The target was a DNA-binding protein of the MmcQ/YjbR family from Alphaproteobacteria, possibly a single domain of the full protein.

Target sequence: MPSTPEEVRRLAGSLPEVTEGAHNGHPDFRILGRIFATLWVEEERLVLRLSHAQQVEWIEAEPNLFEAVDGAWGRRGWTSLTLWEADEDRLAAALLAAWREVAPAAYDQL

The starting design was a helical minibinder of 68 residues: VFRNLSPEERARVARKIRMFERIYRYARENGELERFLRYVRFYVKRHRKYRGVDGFLYILRRFERLSR

Folding the sequences together gives this model.
């Protein structure tokens, strides 16, 4: 079953220390103030911060689900997820991975 | 329709078209065609600079006709 923007908000909000904000009118999700995901509701698209290794691996394995964001942001690991192609389990795993990628820096700022 | 595309570019475009067709069938069966067509329009708009976009425009028009 395809994922929805509502499921993204629910799953992201269940992660530790996560708050929802907005970035240029689009919902974003932050761990202790650091953005790890942004949600593009009308595009059915979730943008996630991944490591470079994860980005390459995931795009190669699931090219319908994942693609790199254009330009410098993509080179920094920001990766688009297509909600139509993600079930709930894959969505939850992807959100957790992005959370885990950003969490060390967020906790180090404490 | 895909003039001057490399074999790799053609494969990527073809795979995305197959993806759109699969999602279309699901969306039609579940009464979500308006949501799907909105997604395709945004996808095409975002990728208008990429080679092969004319193939996506053709597919969008096809799905719009099929959804009436």
């Amino acid at each position: 079953m395809p994922s929805t923007p509502e499921e993204v908000r629910r799953l992201a909000g269940s992660l530790p220390e996560v708050t929802e904000g907005a970035h240029n009118g689009h919902p974003d999700f932050r761990i202790l103030g650091r953005i790890f995901a942004t949600l593009w509701v009308e595009e059915e698209r979730l943008v996630l911060r991944l490591s470079h290794a994860q980005q390459v691996e995931w795009i190669e394995a699931e090219p319908n689900l994942f693609e790199a964001v254009d330009g410098a942001w993509g080179r920094r690991g920001w990766t688009s997820l297509t909600l139509w192609e993600a079930d709930e389990d894959r969505l939850a795993a992807a959100l957790l991975a992005a959370w885990r990628e950003v969490a060390p820096a967020a906790y180090d700022q404490l | 329709v895909f003039r001057n595309l490399s074999p790799e570019e053609r494969a990527r475009v073809a795979r995305k078209i197959r993806m759109f067709e699969r999602i279309y069938r699901y969306a039609r069966e579940n009464g979500e065609l308006e949501r799907f067509l909105r997604y395709v329009r945004f996808y095409v708009k975002r990728h208008r600079k990429y080679r092969g976009v004319d193939g996506f425009l053709y597919i969008l028009r096809r799905f719009e006709r099929l959804s009436r």

The site on the target was largely acidic. It comprised the helical residues E42, E43, W84 and E85, the strand residues E44, R45, E67 and T82, and loops at the N-terminus and around P63 and N64. The binder's first helix initially lay along target P63, N64, E85, W84 and P2, while its second ran from W84 and E44 toward R45 and E67.

All structures and effects on binding described here were computed, not measured, and reflect how a structure prediction model judged the interface. Every replacement was made in the binder, and each variant was compared with the reference, the best design up to that point, beginning with the starting design.

The first variant combined A27G, in the first helix, with Y39F, in the second. A27 had rested against target W84, and Y39 against target E44, T82 and W84. The pair scored level with the reference and was not retained. G27 lost the tryptophan contact, whereas F39 kept the tyrosine's partners. Unless the two effects cancelled, neither the methyl group nor the hydroxyl contributed much in this design.

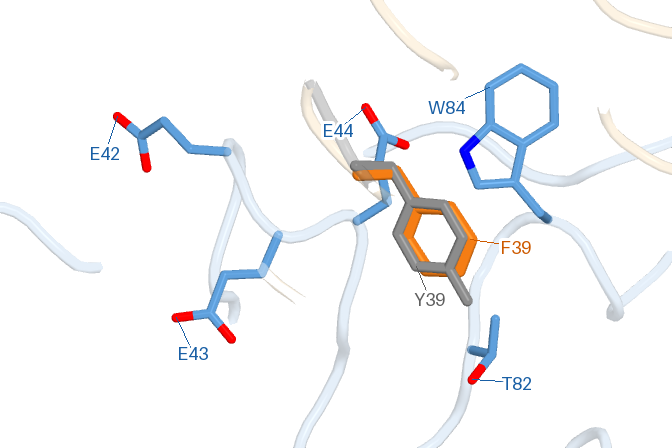
Y39F among target E44, T82 and W84, with the old side chain in gray, the new one in orange and target residues in blue. In every panel, a dashed line is a polar contact in that particular model; a bond that most other predictions lack is treated as absent in the text.

M19S and I23N were introduced together in the first helix, where M19 had touched target N64 and E85, and I23 target W84 and E85. The predicted effect was positive, and this variant became the reference. Both new residues hydrogen-bonded to E85, and N23 also lay against W84 and bonded to its backbone. Elsewhere, binder K16 gained a salt bridge with E85 and binder Y26 reached target M1, while binder R15 stopped resting against target P63 and N64. Hydrogen-bond donors probably suited the carboxylate better than hydrophobic side chains had, although the gain could not be divided between the replacements.

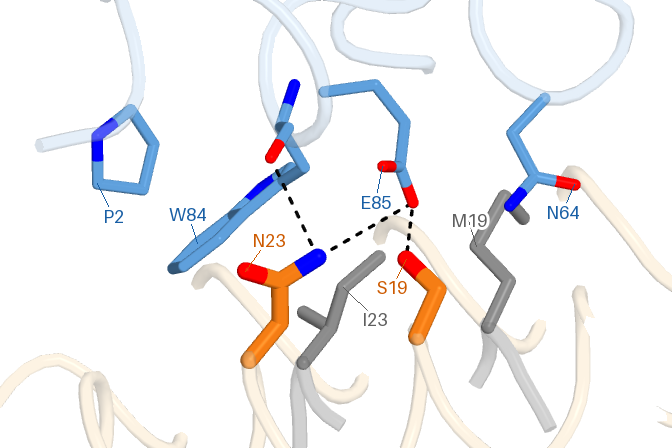
M19S and I23N near target N64, W84 and E85.

The next variant paired F36Y with Y39F in the second helix. F36 had contacted target W84, and Y39 target E44, T82 and W84. It was superior by the score, and both replacements were carried forward. The rings kept their partners, and binder K16 gained a hydrogen bond to the backbone of target N64. Shifting a hydroxyl from one ring to the other may have adjusted the fit around W84, but neither replacement was tested alone.

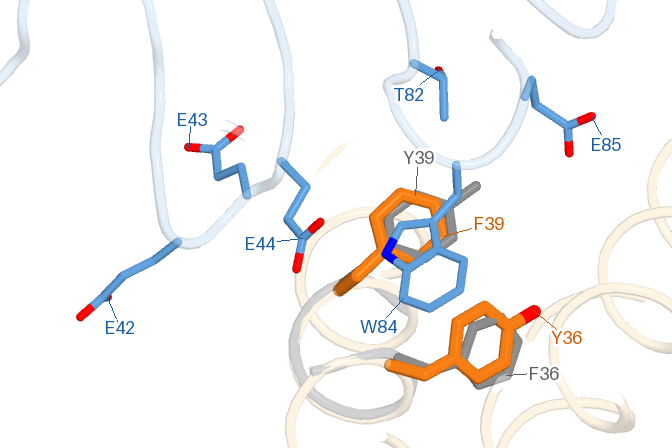
F36Y and Y39F with target E44, T82, W84 and E85.

F39Q and R46L altered two positions along the second helix. F39 had covered target E44, T82 and W84, while R46 had formed salt bridges with target E43 and E67 and lain against target R45, despite their like charges. This variant scored far below the reference. Q39 retained only W84, and L46 made no lasting contact. The loss of a broad aromatic surface, of the salt bridges, or of both could have been responsible.

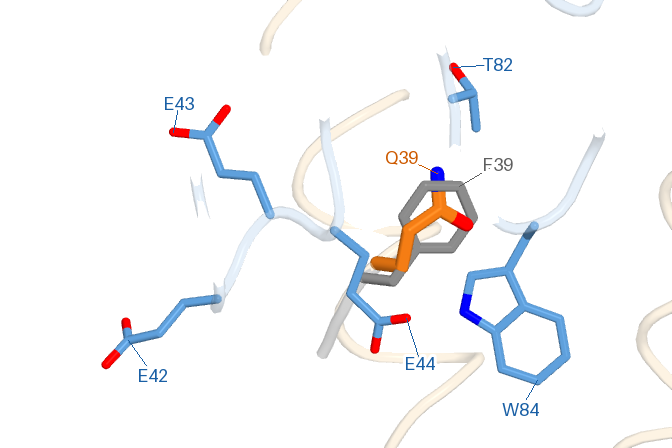
F39Q facing target E44, T82 and W84.

F42L replaced a second-helix ring that had leaned on target E42 and E43. The predicted effect was neutral, and the phenylalanine was kept. Leucine touched the same glutamates, which suggested that a nonpolar side chain could cover their methylene groups without being aromatic.

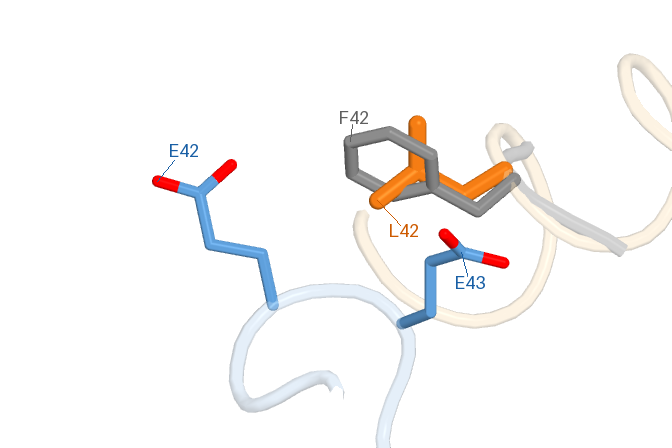
F42L beside target E42 and E43.

N23D was combined with I59V. N23 had hydrogen-bonded to target E85 and the backbone of W84, whereas I59, in the third helix, had no regular target partner. The pair was predicted to destabilize the complex severely, and the binder could no longer be placed reliably. Aspartate was the likelier cause, since it would exchange a hydrogen-bond donor for a negative charge next to E85, but an effect of V59 on the fold was not excluded.

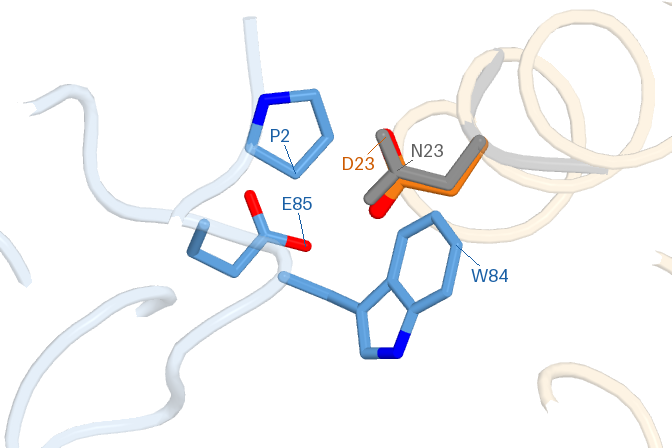
N23D overlaid on the reference pose, with target P2, W84 and E85.

Another variant carried A27L and R46E. A27 had sat against target W84, and R46 had bridged target E43 and E67 alongside R45. It proved far inferior by the score, and its binding geometry was too uncertain for contacts to be assigned. Leucine might have crowded the tryptophan, and glutamate would have faced two other acids.

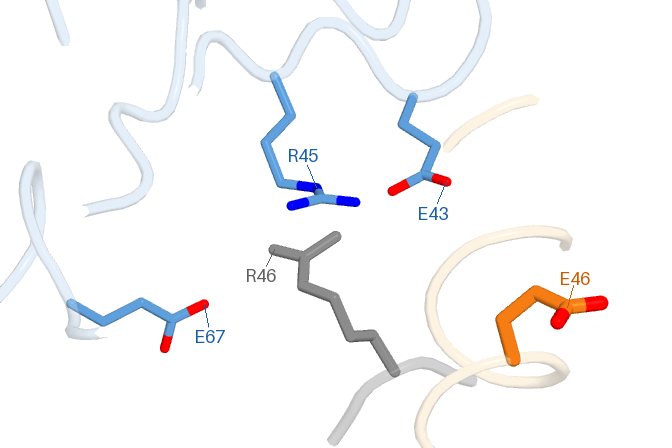
R46E superimposed on the reference pose, near target E43, R45 and E67.

R46E was then examined alone, again replacing the arginine that paired with target E43 and E67. The predicted effect was strongly negative. E46 formed neither salt bridge and lay close to the like charge of E43. Binder H47 gained contact against target E67, but binder K16 lost its salt bridge with target E85. The charge reversal was thus sufficient for a large decline without A27L. Although target R45 was nearby, the acids apparently determined which charge suited this position.

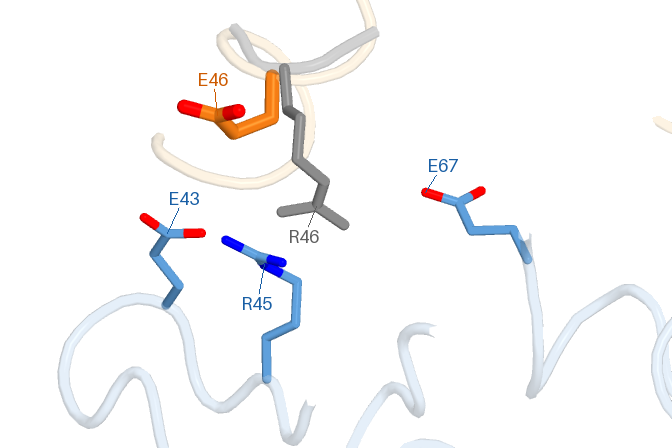
R46E among target E43, R45 and E67.

Y36W enlarged a second-helix ring that had abutted target W84. The replacement was expected to hurt binding and was discarded. W36 still touched W84, so the contacts did not explain the decline. The bulkier indole may simply have fitted the space less well.

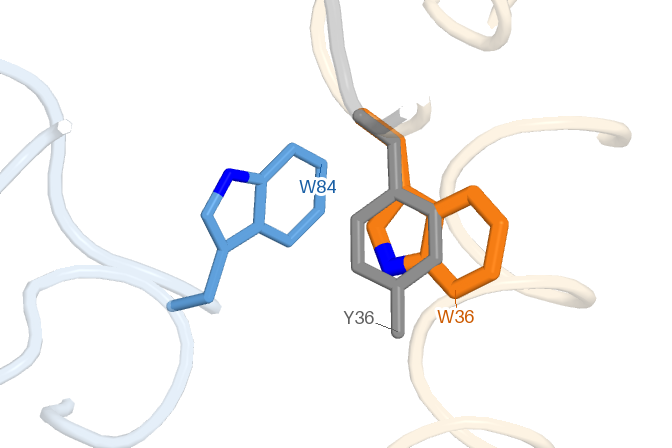
Y36W next to target W84.

Y24F removed a hydroxyl from a first-helix residue that had no persistent contact with the target. This variant scored above the reference and took its place. F24 also stayed clear of the target, leaving the gain without an explanation at the interface. A more hydrophobic ring might have improved packing within the binder.

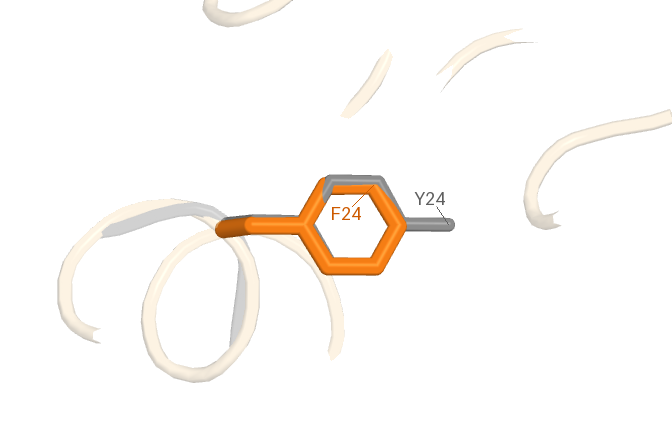
Y24F, with no target residue near enough to be drawn.

S67A changed a binder residue at the end of the third helix, outside the interface. The score was essentially unchanged, and the serine remained. Alanine made no steady contact either, and its greater helix propensity brought no evident benefit so near the terminus.

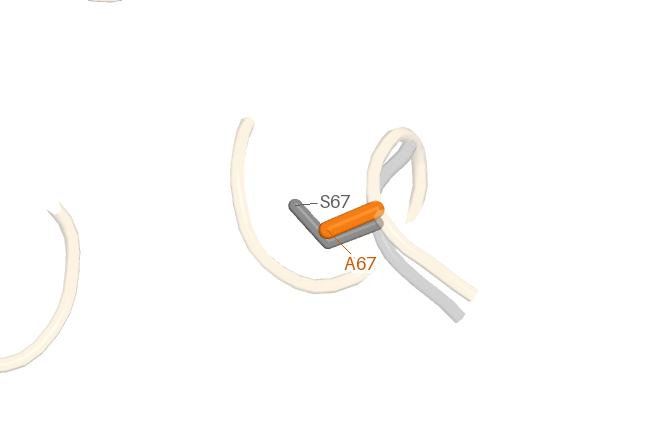
S67A in the binder, with no target residue close enough to show.

E21R reversed a charge in the first helix, at a position that had not engaged the target. By the score, the variant was inferior. R21 found no target partner, so no contact accounted for the result. The binder was already rich in arginine and lysine, and losing an acid may have upset its internal charge balance.

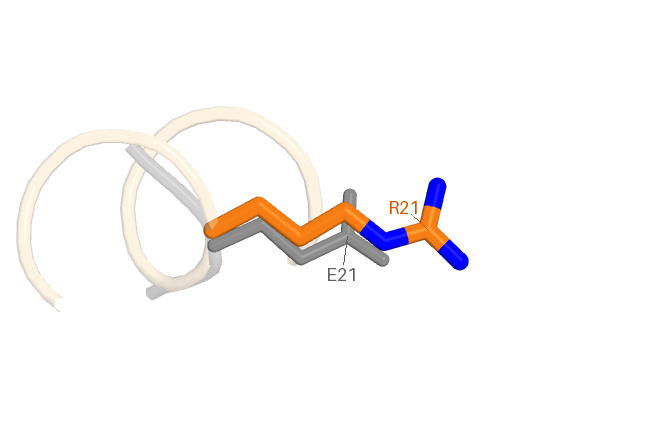
E21R, shown without target residues because none lies close by.

R68Q neutralized the side chain of the binder's C-terminal residue, which had no consistent partner on the target. It was expected neither to help nor to hurt, and was not adopted. Q68 likewise remained unengaged, as was consistent with a terminal charge that mattered little.

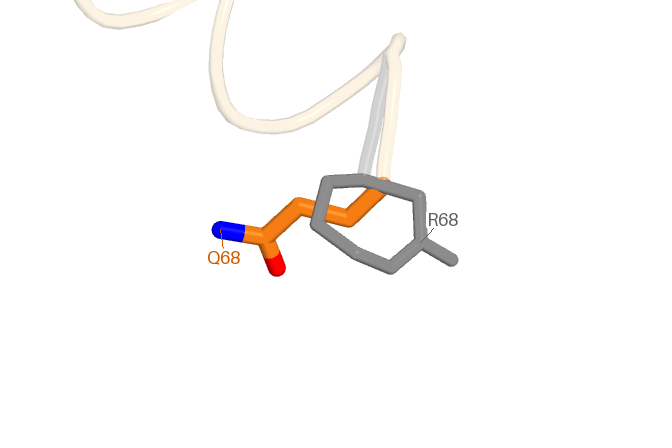
R68Q, with no target residue within drawing range.

Y50R lay in the loop after the second helix. Y50 had hydrogen-bonded to target D70 in the starting design but held no stable contact in the reference. The variant scored about the same, so the tyrosine stayed. R50 did form a salt bridge with D70, but at the edge of the site, competition from water and the cost of ordering a long side chain may have offset it.

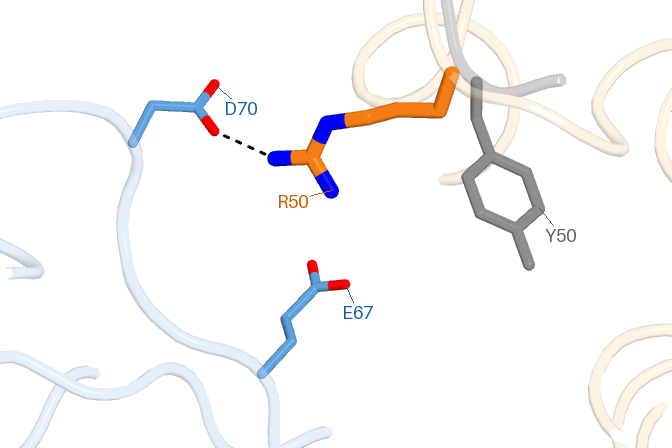
Y50R near target E67 and D70.

R35Y replaced a second-helix arginine that had lain against target E44 and W84 and formed a salt bridge with E44. This single replacement was predicted to destabilize the complex greatly, and no dependable binding arrangement emerged. Tyrosine could offer a flat surface to the tryptophan, but it presumably lacked the charge and flexibility to serve the glutamate as well.

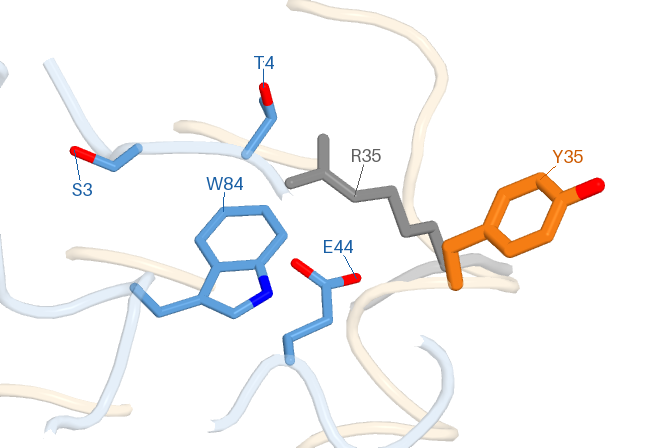
R35Y laid onto the reference pose, with target S3, T4, E44 and W84.

N23I was tested with F42Y. N23 had bonded to target E85 and the W84 backbone, and F42 had rested on target E42 and E43. The variant scored well below the reference, by a large margin, and its position on the target was uncertain. Isoleucine could not have supplied the asparagine's hydrogen bonds, though the added hydroxyl at position 42 might also have contributed.

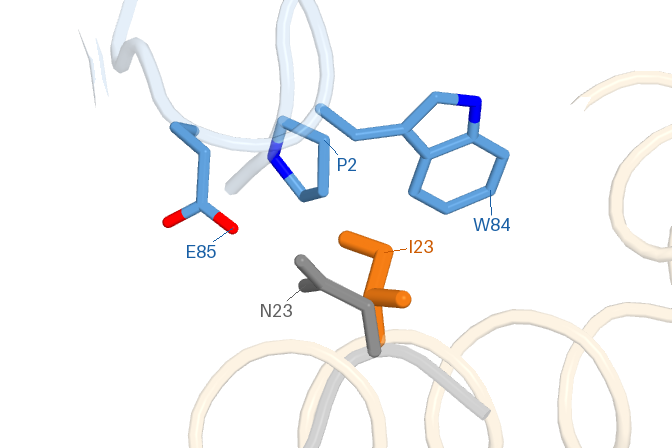
N23I overlaid on the reference pose, beside target P2, W84 and E85.

F42L and Y50R were next combined, replacing the ring against target E42 and E43 and the unengaged loop tyrosine. Together they had no appreciable predicted effect, and the reference stood. L42 kept both glutamate contacts and R50 again paired with target D70, so each behaved as it had alone.

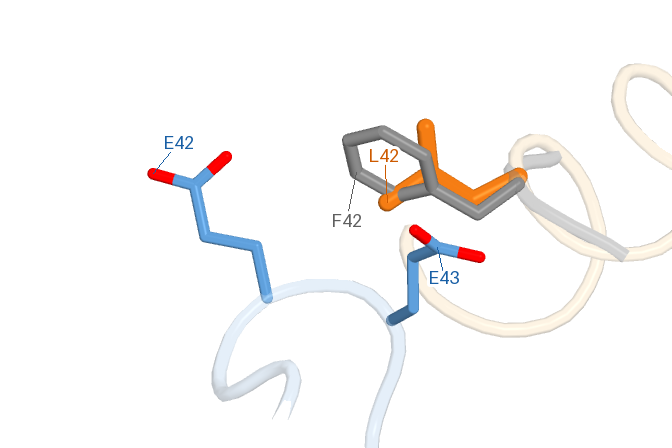
F42L, from the variant with Y50R, against target E42 and E43.

F42L was also paired with I17V. F42 had touched target E42 and E43, while I17, in the first helix, lay outside the interface. This variant was comparable to the reference by the score and was set aside. L42 preserved its contacts and V17 made none, suggesting that both positions tolerated a somewhat smaller hydrophobic residue.

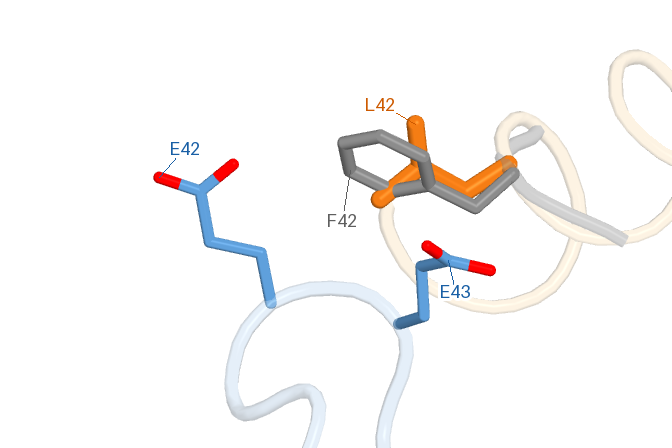
F42L, from the variant with I17V, alongside target E42 and E43.

N23I and Y36F restored two starting residues. N23 had hydrogen-bonded to target E85 and the W84 backbone, and Y36 had adjoined W84. The combination was expected to hurt binding badly. I23 touched W84 and E85 without bonding to either, F36 still met W84, and binder R22 lost its salt bridge with E85. A weakened polar network around E85 was a plausible cause. Every variant that replaced N23 had fared poorly, although each also carried a second replacement.

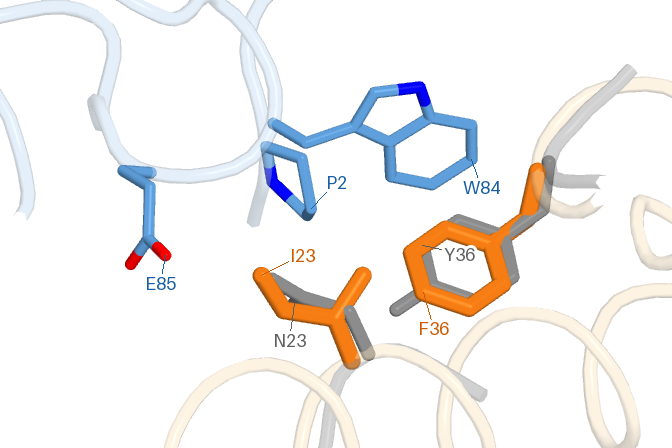
N23I and Y36F around target P2, W84 and E85.

The best design overall was therefore the reference established by Y24F, which also carried M19S, I23N, F36Y and Y39F. It scored far above the starting design, and its interface was predicted with confidence.

Final sequence: VFRNLSPEERARVARKIRSFERNFRYARENGELERYLRFVRFYVKRHRKYRGVDGFLYILRRFERLSR

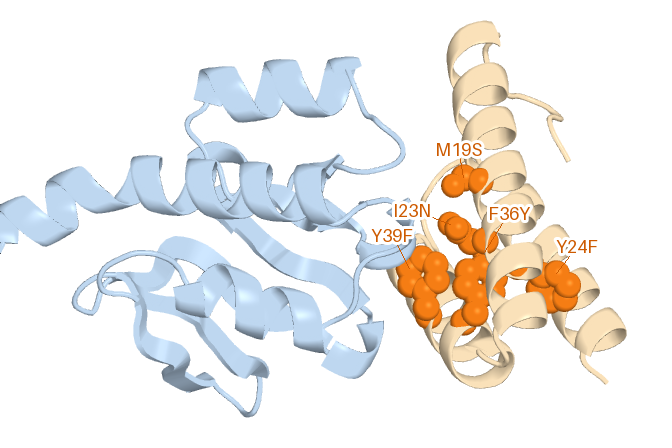
The whole final complex, with the target in pale blue, the binder in pale orange and side chains that differ from the start as orange spheres.

Taken together, the predictions favored a binder that enclosed target W84 and met the surrounding glutamates with donors and positive charges. In the final model, binder N23, Y26, A27, R35, Y36 and F39 surrounded the tryptophan, with tyrosine preferred over tryptophan at position 36 and an aromatic ring present at 39 in every design that held up. Target E85 was served by hydrogen bonds from binder S19 and N23 and salt bridges from K16 and R22. The clearest single-position preferences were for arginine at 35, against target E44, and at 46, between target E43 and E67. Position 42 accepted phenylalanine or leucine, and away from the interface phenylalanine was favored at 24.

The predictions argued against an acid at binder position 46, tyrosine at 35 and arginine at 21 and, with less certainty, against aspartate or isoleucine at 23. An extra salt bridge to target D70 and replacements at the binder's C-terminus offered no predicted benefit.